Biochemist: A tryptophan sits on a helix at this site, near a run of leucines and prolines. What is built to meet it?

Structural biologist: A helical minibinder of 81 residues, aimed at a DNA-binding protein from Hyphomicrobiaceae, or possibly one domain of it. All structures and effects here are a model's predictions, and real binding may differ.

Biochemist: The target sequence is MNADPILETEPPLAPLAVAPDIAAKIAGVGRTTIYASIASGQLRSLKIGNRRLIMVEWIREWLASAEQSSPEGSGNAR

The binder starts as SSEFEREAEAIADELVDLAQNPSKLSRRRVRRAAERGLRRARALRRRAAASGGGSARVLDMLSDTIEIYEFILAYLARLDQ

The predicted pose of the binder on its target:
Amino acid sequence: MNADPILETEPPLAPLAVAPDIAAKIAGVGRTTIYASIASGQLRSLKIGNRRLIMVEWIREWLASAEQSSPEGSGNAR
Amino acid sequence: SSEFEREAEAIADELVDLAQNPSKLSRRRVRRAAERGLRRARALRRRAAASGGGSARVLDMLSDTIEIYEFILAYLARLDQ
């Protein structure tokens, strides 16, 4: 099985992907904003069957991009 | 057509559960489940494409499934370093 038992005792993983409703909660925005950002391509997502998945890492990247656009976040306009 | 679709949907269901609910498994077991899922999705995509009977919808779903499995494995590899 595994020759390194320390790796098996690490904390459980948090969700790797979420549905749009949960993405909205994570980002602190409404569902309309999530769907608009998906449609514009600013927030990456993939549709698997009848489900749309957004990797949590893509939400972080998207939020970091939004913070870079903030005058206080960057000190310069983008 | 419906056999490829059913099998593709089963792989997709496993992916969604793994991605949304990884806490039920150790990190290593998540990695092994993702590796197995990736192999299944790739094999099915090859079969569906080769048969000429795989619909564009099935092939696209499998391609998206593969991309997410690859992303999960890359993410886990970064955590293990």

What happens to the binder with aspartate in place of Glu67, leucine in place of Ile72 and phenylalanine in place of Tyr75, all on helix 3?

Structural biologist: Computed binding goes down. Glu67 forms a salt bridge with target Arg44 and rests against target Leu46, whereas the shorter aspartate holds neither. The other new side chains still meet target Leu16, so lost reach is a plausible cause, though not an isolated one.

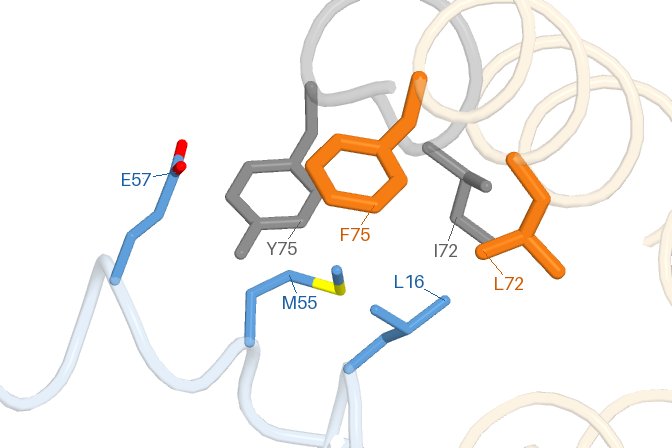
Phenylalanine in place of Tyr75 and leucine in place of Ile72 near target Leu16, Met55 and Glu57, with old side chains gray, new ones orange and target residues blue. Throughout, dashed lines are the polar contacts of just the one model drawn; the discussion ignores those that don't recur across predictions.

Biochemist: And serine in place of Ala12, on helix 1?

Structural biologist: Predicted binding is essentially unchanged. Both small side chains only graze target Ile48, and the added hydroxyl finds no target partner.

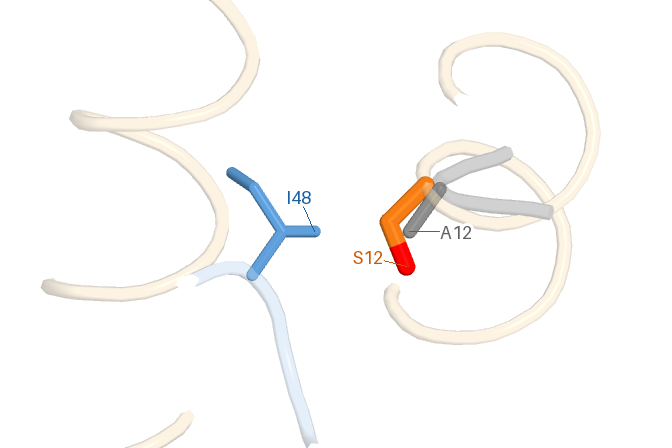
Serine in place of Ala12, beside target Ile48.

Biochemist: How about glutamine in place of Ala12, with alanine in place of both Gln20 and Leu79?

Structural biologist: This candidate is a much poorer predicted binder. Gln12 reaches target Ile48, but Ala20 gives up the contact with target Leu53, and both Ala79 and the binder's Leu76 lose touch with target Leu13. Uncovering those greasy leucines may outweigh the gain.

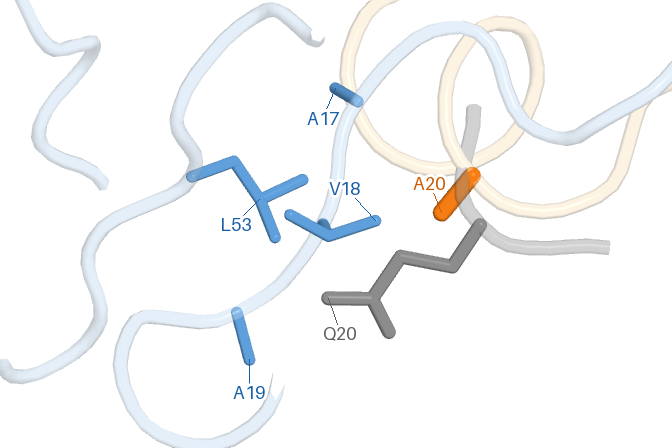
Alanine in place of Gln20, with target Ala17, Val18, Ala19 and Leu53.

Biochemist: What does threonine in place of Ala19 do, on helix 1?

Structural biologist: It is predicted to impair binding. The backbone at 19 hydrogen-bonds to the backbone of target Leu16 and Ala17. Threonine keeps those bonds and leans on Ala17, but the binder's Gln20 leaves target Leu53. Where backbones come this close, a branched side chain may displace its neighbors.

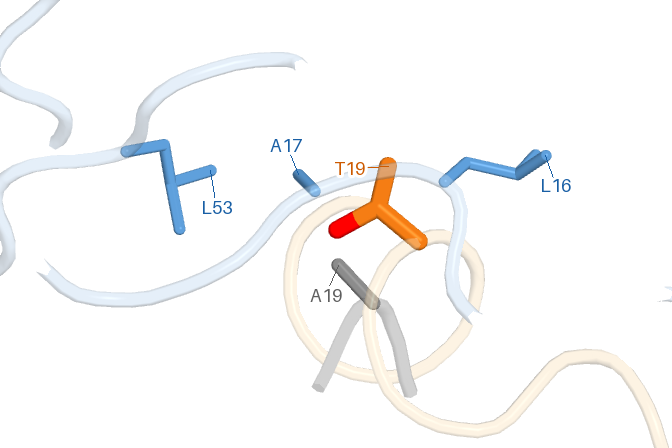
Threonine in place of Ala19, with target Leu16, Ala17 and Leu53.

Biochemist: Take valine in place of Pro22, aspartate in place of Met61 and tyrosine in place of Leu76.

Structural biologist: Computed binding falls sharply, and the binder cannot be placed reliably. Originally Pro22, in a loop, lies along target Leu13, Ala14 and Pro15, Leu76 also meets that Leu13, and Met61 brushes target Ile48 and Gly49. Without a dependable structure, the cause stays open.

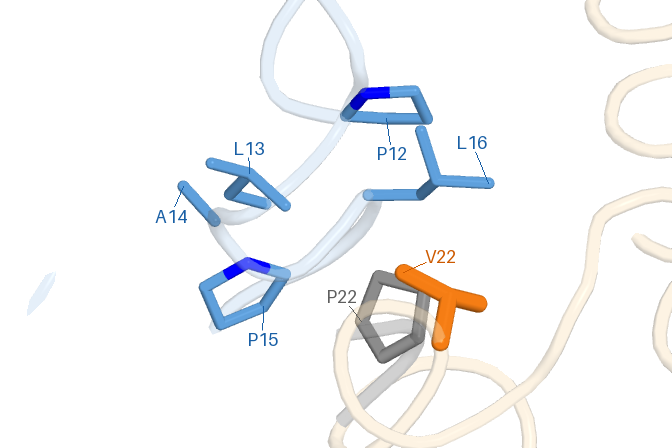
Valine in place of Pro22, with target Pro12 through Leu16.

Biochemist: What about leucine in place of Arg28, asparagine in place of Met61 and tyrosine in place of Leu79?

Structural biologist: Together they are predicted to diminish binding greatly. Position 28, on helix 2, has no lasting target contact either way. Asn61 grazes only target Gly49, Tyr79 loses a faint touch on target Leu13, and the binder's Val16 leaves target Leu53. These modest changes hardly explain so large a drop.

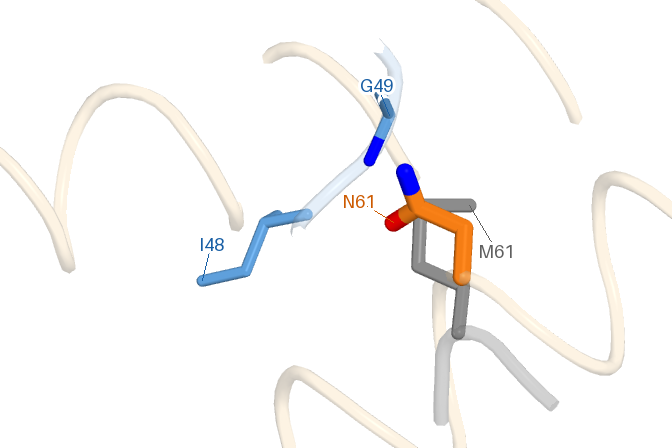
Asparagine in place of Met61, beside target Ile48 and Gly49.

Biochemist: Suppose we have tryptophan in place of Val16, and tyrosine in place of both Pro22 and Leu76.

Structural biologist: That is a far poorer predicted binder, again with no trustworthy placement. Val16 normally fits against target Arg51 and Leu53, while Pro22 and Leu76 share target Leu13. Large rings may crowd these spots, and losing proline may loosen the loop, but the effects cannot be separated.

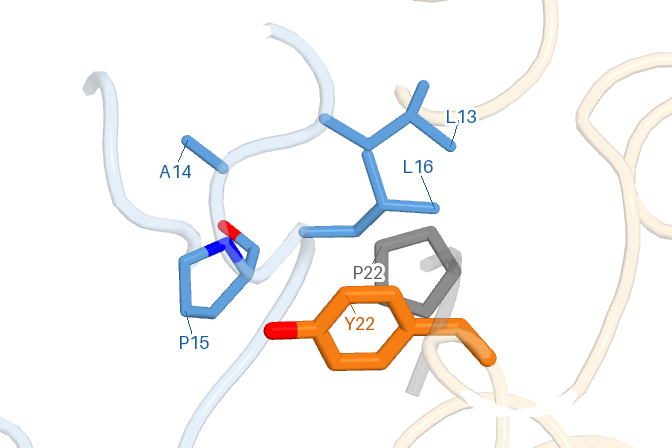
Tyrosine in place of Pro22, with target Leu13 through Leu16.

Biochemist: And leucine in place of Phe71, on helix 3?

Structural biologist: Computed binding holds about level. The ring covers target Met55, Glu57 and Trp58. Leucine keeps Met55 and Trp58, while the binder's Leu15 and Met61 settle against target Ile48. An aromatic ring seems dispensable here.

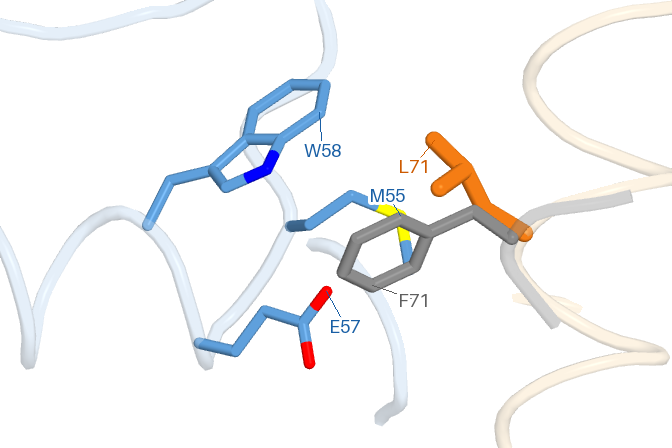
Leucine in place of Phe71, with target Met55, Glu57 and Trp58.

Biochemist: How does the binder fare with threonine in place of Asp13, glycine in place of Ser26 and isoleucine in place of Leu76?

Structural biologist: It becomes a poorer predicted binder. Thr13 hydrogen-bonds to target Arg51, which aspartate only skims, and the binder's Glu9 gains a salt bridge there. However, Ile76 retreats to the edge of target Leu13, and Gly26 just grazes target Glu10. Weaker packing or a floppier loop might cost more than the new bonds return.

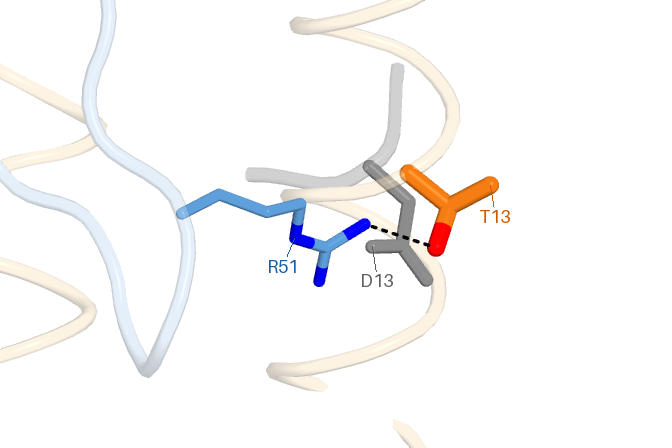
Threonine in place of Asp13, beside target Arg51.

Biochemist: What comes of phenylalanine in place of Asp64, on helix 3?

Structural biologist: It is predicted to improve binding, and this becomes the best design so far. Aspartate meets only target Leu46, while the ring spans Leu46 and Ile48, a nonpolar strand surface that probably suits a neutral side chain better. The binder's Ile68 leaves that Ile48, but its Glu9 pairs with target Arg51 and its Ser23 gains a backbone hydrogen bond with target Leu13.

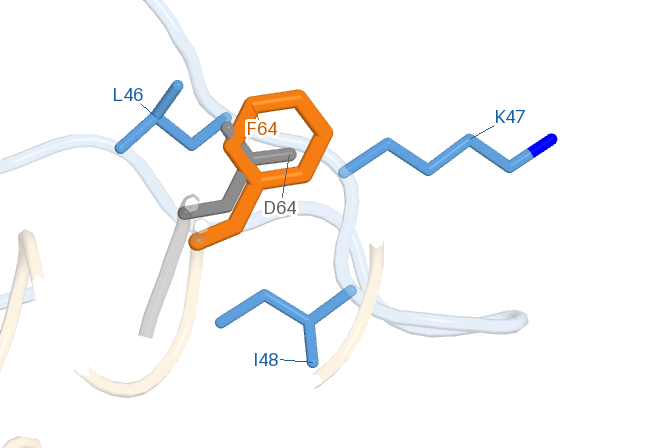
Phenylalanine in place of Asp64, with target Leu46, Lys47 and Ile48.

Biochemist: With Phe64 kept, what about phenylalanine in place of Asp13, on helix 1?

Structural biologist: Computed binding goes down steeply. In the best design so far, Asp13 forms a salt bridge with target Arg51, which the uncharged ring hardly reaches. The new bonds from the binder's Glu9 and Ser23 vanish too. That arginine appears to want an acidic partner.

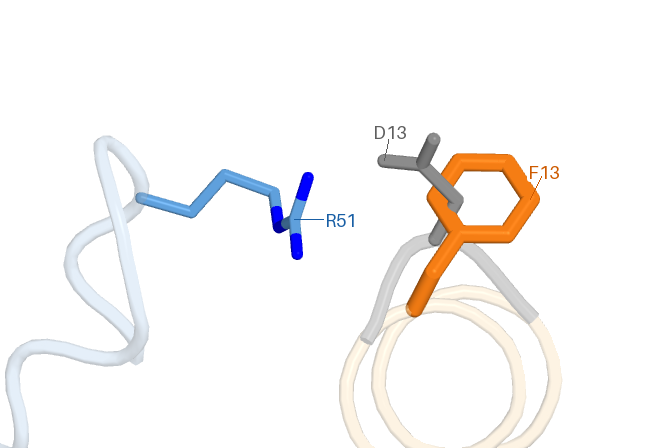
Phenylalanine in place of Asp13, beside target Arg51.

Biochemist: Consider glutamate in place of Asp17, with asparagine in place of both Phe64 and Phe71.

Structural biologist: This is a better predicted binder, and all three substitutions carry forward in the best design so far. Asn64 gives up target Ile48 but keeps Leu46 and hydrogen-bonds to the backbone of target Lys47. Asn71 retains target Met55 and drops Glu57, while position 17 stays clear of the target. A neutral amide can satisfy a strand's exposed backbone, which may help, but no substitution earns the credit alone.

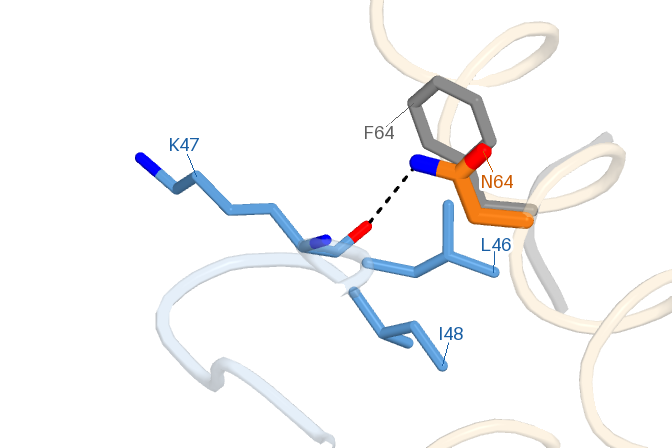
Asparagine in place of Phe64, with target Leu46, Lys47 and Ile48.

Biochemist: From there, what follows from arginine in place of Glu67, histidine in place of Ile72 and tyrosine in place of Leu76?

Structural biologist: The set is predicted to impair binding. Arg67 still meets target Leu46, and Tyr76 extends from target Leu13 to Leu16. But His72 keeps only that Leu16, losing target Met55, and the binder's Ala19 loses its backbone bond to target Ala17. A polar ring and extra bulk may disturb this nonpolar patch.

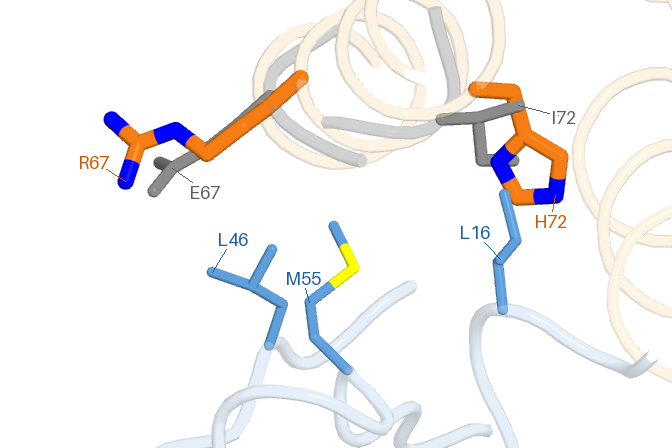
Arginine in place of Glu67 and histidine in place of Ile72, with target Leu16, Leu46 and Met55.

Biochemist: And methionine in place of Arg29, isoleucine in place of Val30 and histidine in place of Tyr75?

Structural biologist: Predicted binding scarcely moves. His75 swaps packing against target Leu16 and Glu57 for a hydrogen bond to that glutamate. On helix 2, Met29 lets go of target Asn2, Ile30 loosens on target Leu13, and Arg27 loses its salt bridge with target Glu10. Gains and losses may cancel.

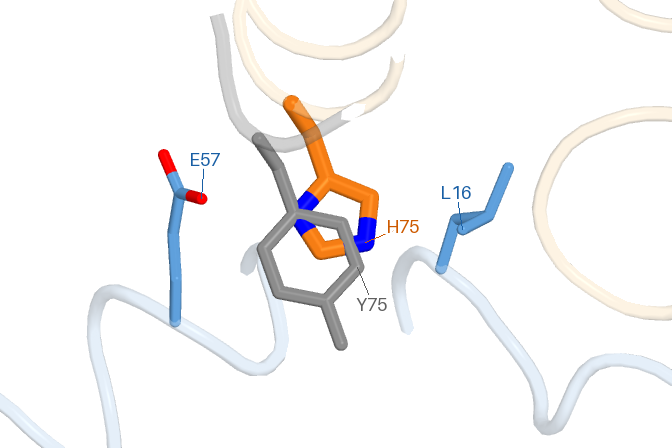
Histidine in place of Tyr75, with target Leu16 and Glu57.

Biochemist: What of phenylalanine in place of Glu9, histidine in place of Gln20 and valine in place of Ile68?

Structural biologist: Computed binding stays much the same. Valine keeps target Leu46 and Ile48 but falls short of Leu53, Met55 and Trp58, which isoleucine reaches. Perhaps in compensation, Phe9 lies against target Gly49, and the loosely engaged position 20 now bonds to the backbone of target Ala17 and meets Val18.

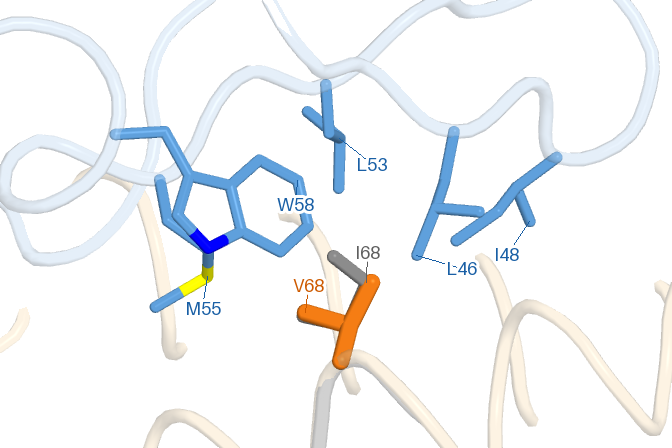
Valine in place of Ile68, with target Leu46, Ile48, Leu53, Met55 and Trp58.

Biochemist: How about isoleucine in place of Val16, asparagine in place of Ser26 and phenylalanine in place of Arg27?

Structural biologist: The candidate is a comparable predicted binder. Ile16 preserves valine's contacts with target Arg51 and Leu53. Asn26 merely skims target Glu10, while Phe27 forfeits the salt bridge to it and loosens on target Leu13. That salt bridge again looks expendable.

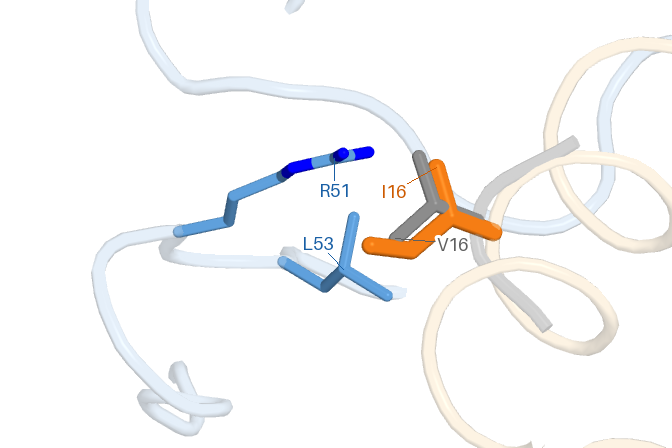
Isoleucine in place of Val16, with target Arg51 and Leu53.

Biochemist: What does leucine in place of Ala19 do?

Structural biologist: It is predicted to diminish binding severely. Leucine presses against target Leu16 and Ala17, but the backbone bond to Ala17 breaks, and the binder's Ile68 parts from target Met55 and Trp58. The bulk seems to wedge the partners apart.

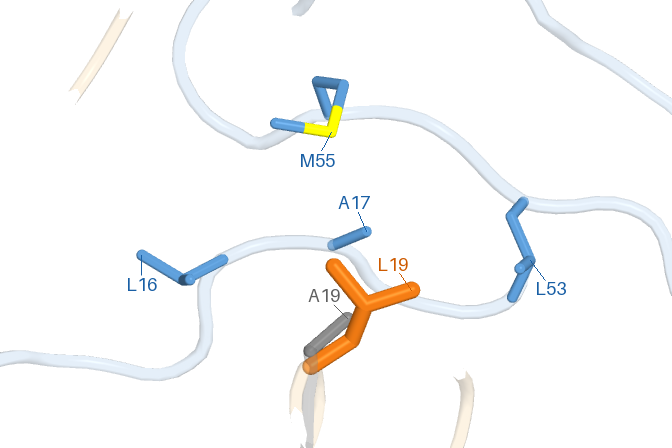
Leucine in place of Ala19, with target Leu16, Ala17, Leu53 and Met55.

Biochemist: And tryptophan in place of Tyr75, on helix 3?

Structural biologist: There is no clear change in computed binding. Either ring covers target Leu16 and Glu57. The binder's Asn71 gains target Trp58 while its Leu76 loses target Leu13, so the larger ring apparently fits without adding much.

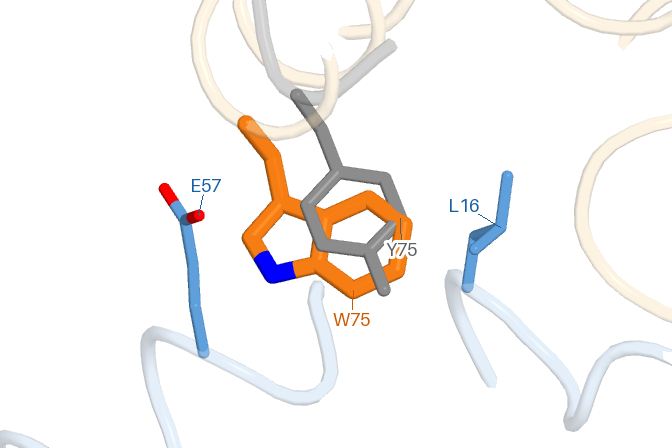
Tryptophan in place of Tyr75, with target Leu16 and Glu57.

Biochemist: What about tyrosine in place of Ala19?

Structural biologist: Computed binding drops a long way. The ring touches target Ala17 and Leu53, but the backbone hydrogen bonds are gone, and the binder's Pro22 loses target Leu16. Threonine, leucine and tyrosine together suggest little room beyond a methyl group.

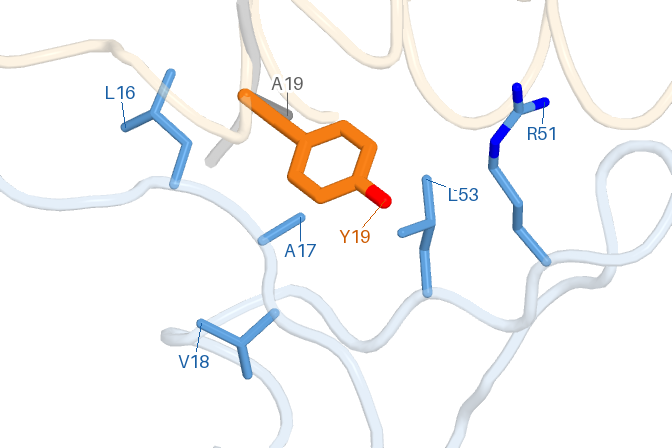
Tyrosine in place of Ala19, with target Leu16, Ala17, Val18, Arg51 and Leu53.

Biochemist: Which design comes out best overall?

Structural biologist: The one with glutamate in place of Asp17 and asparagine in place of both Asp64 and Phe71. It is a better predicted binder than the start, with a confidently modelled interface. Its sequence is SSEFEREAEAIADELVELAQNPSKLSRRRVRRAAERGLRRARALRRRAAASGGGSARVLDMLSNTIEIYENILAYLARLDQ

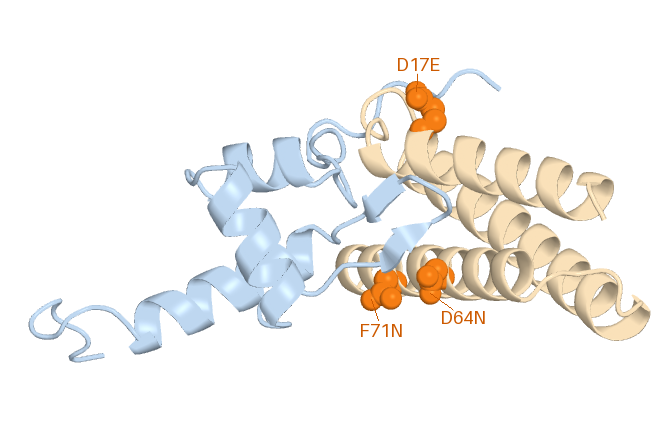
The whole final complex, with the target pale blue, the binder pale orange and side chains that differ from the start as orange spheres.

Biochemist: So what does this target want from a binder?

Structural biologist: The predictions favor alanine at binder position 19, letting the backbone pair with target Leu16 and Ala17, and an acid at 13 for target Arg51. At 64 they prefer a neutral side chain over aspartate, either a ring covering target Leu46 and Ile48 or an amide bonding to the Lys47 backbone.

Aliphatic residues carry much of the rest: Val16 against target Leu53, Ile68 and Ile72 around target Met55, and Pro22 and Leu76 around target Leu13. Keeping Pro22, Ile72, Leu76 and the binder's Met61 looks prudent, although that evidence comes only from combined substitutions. Position 75 accepts different rings, and 71 needs none.

Above all, the predictions argue against enlarging the binder's Ala19 or trading its Asp13 for a greasy ring.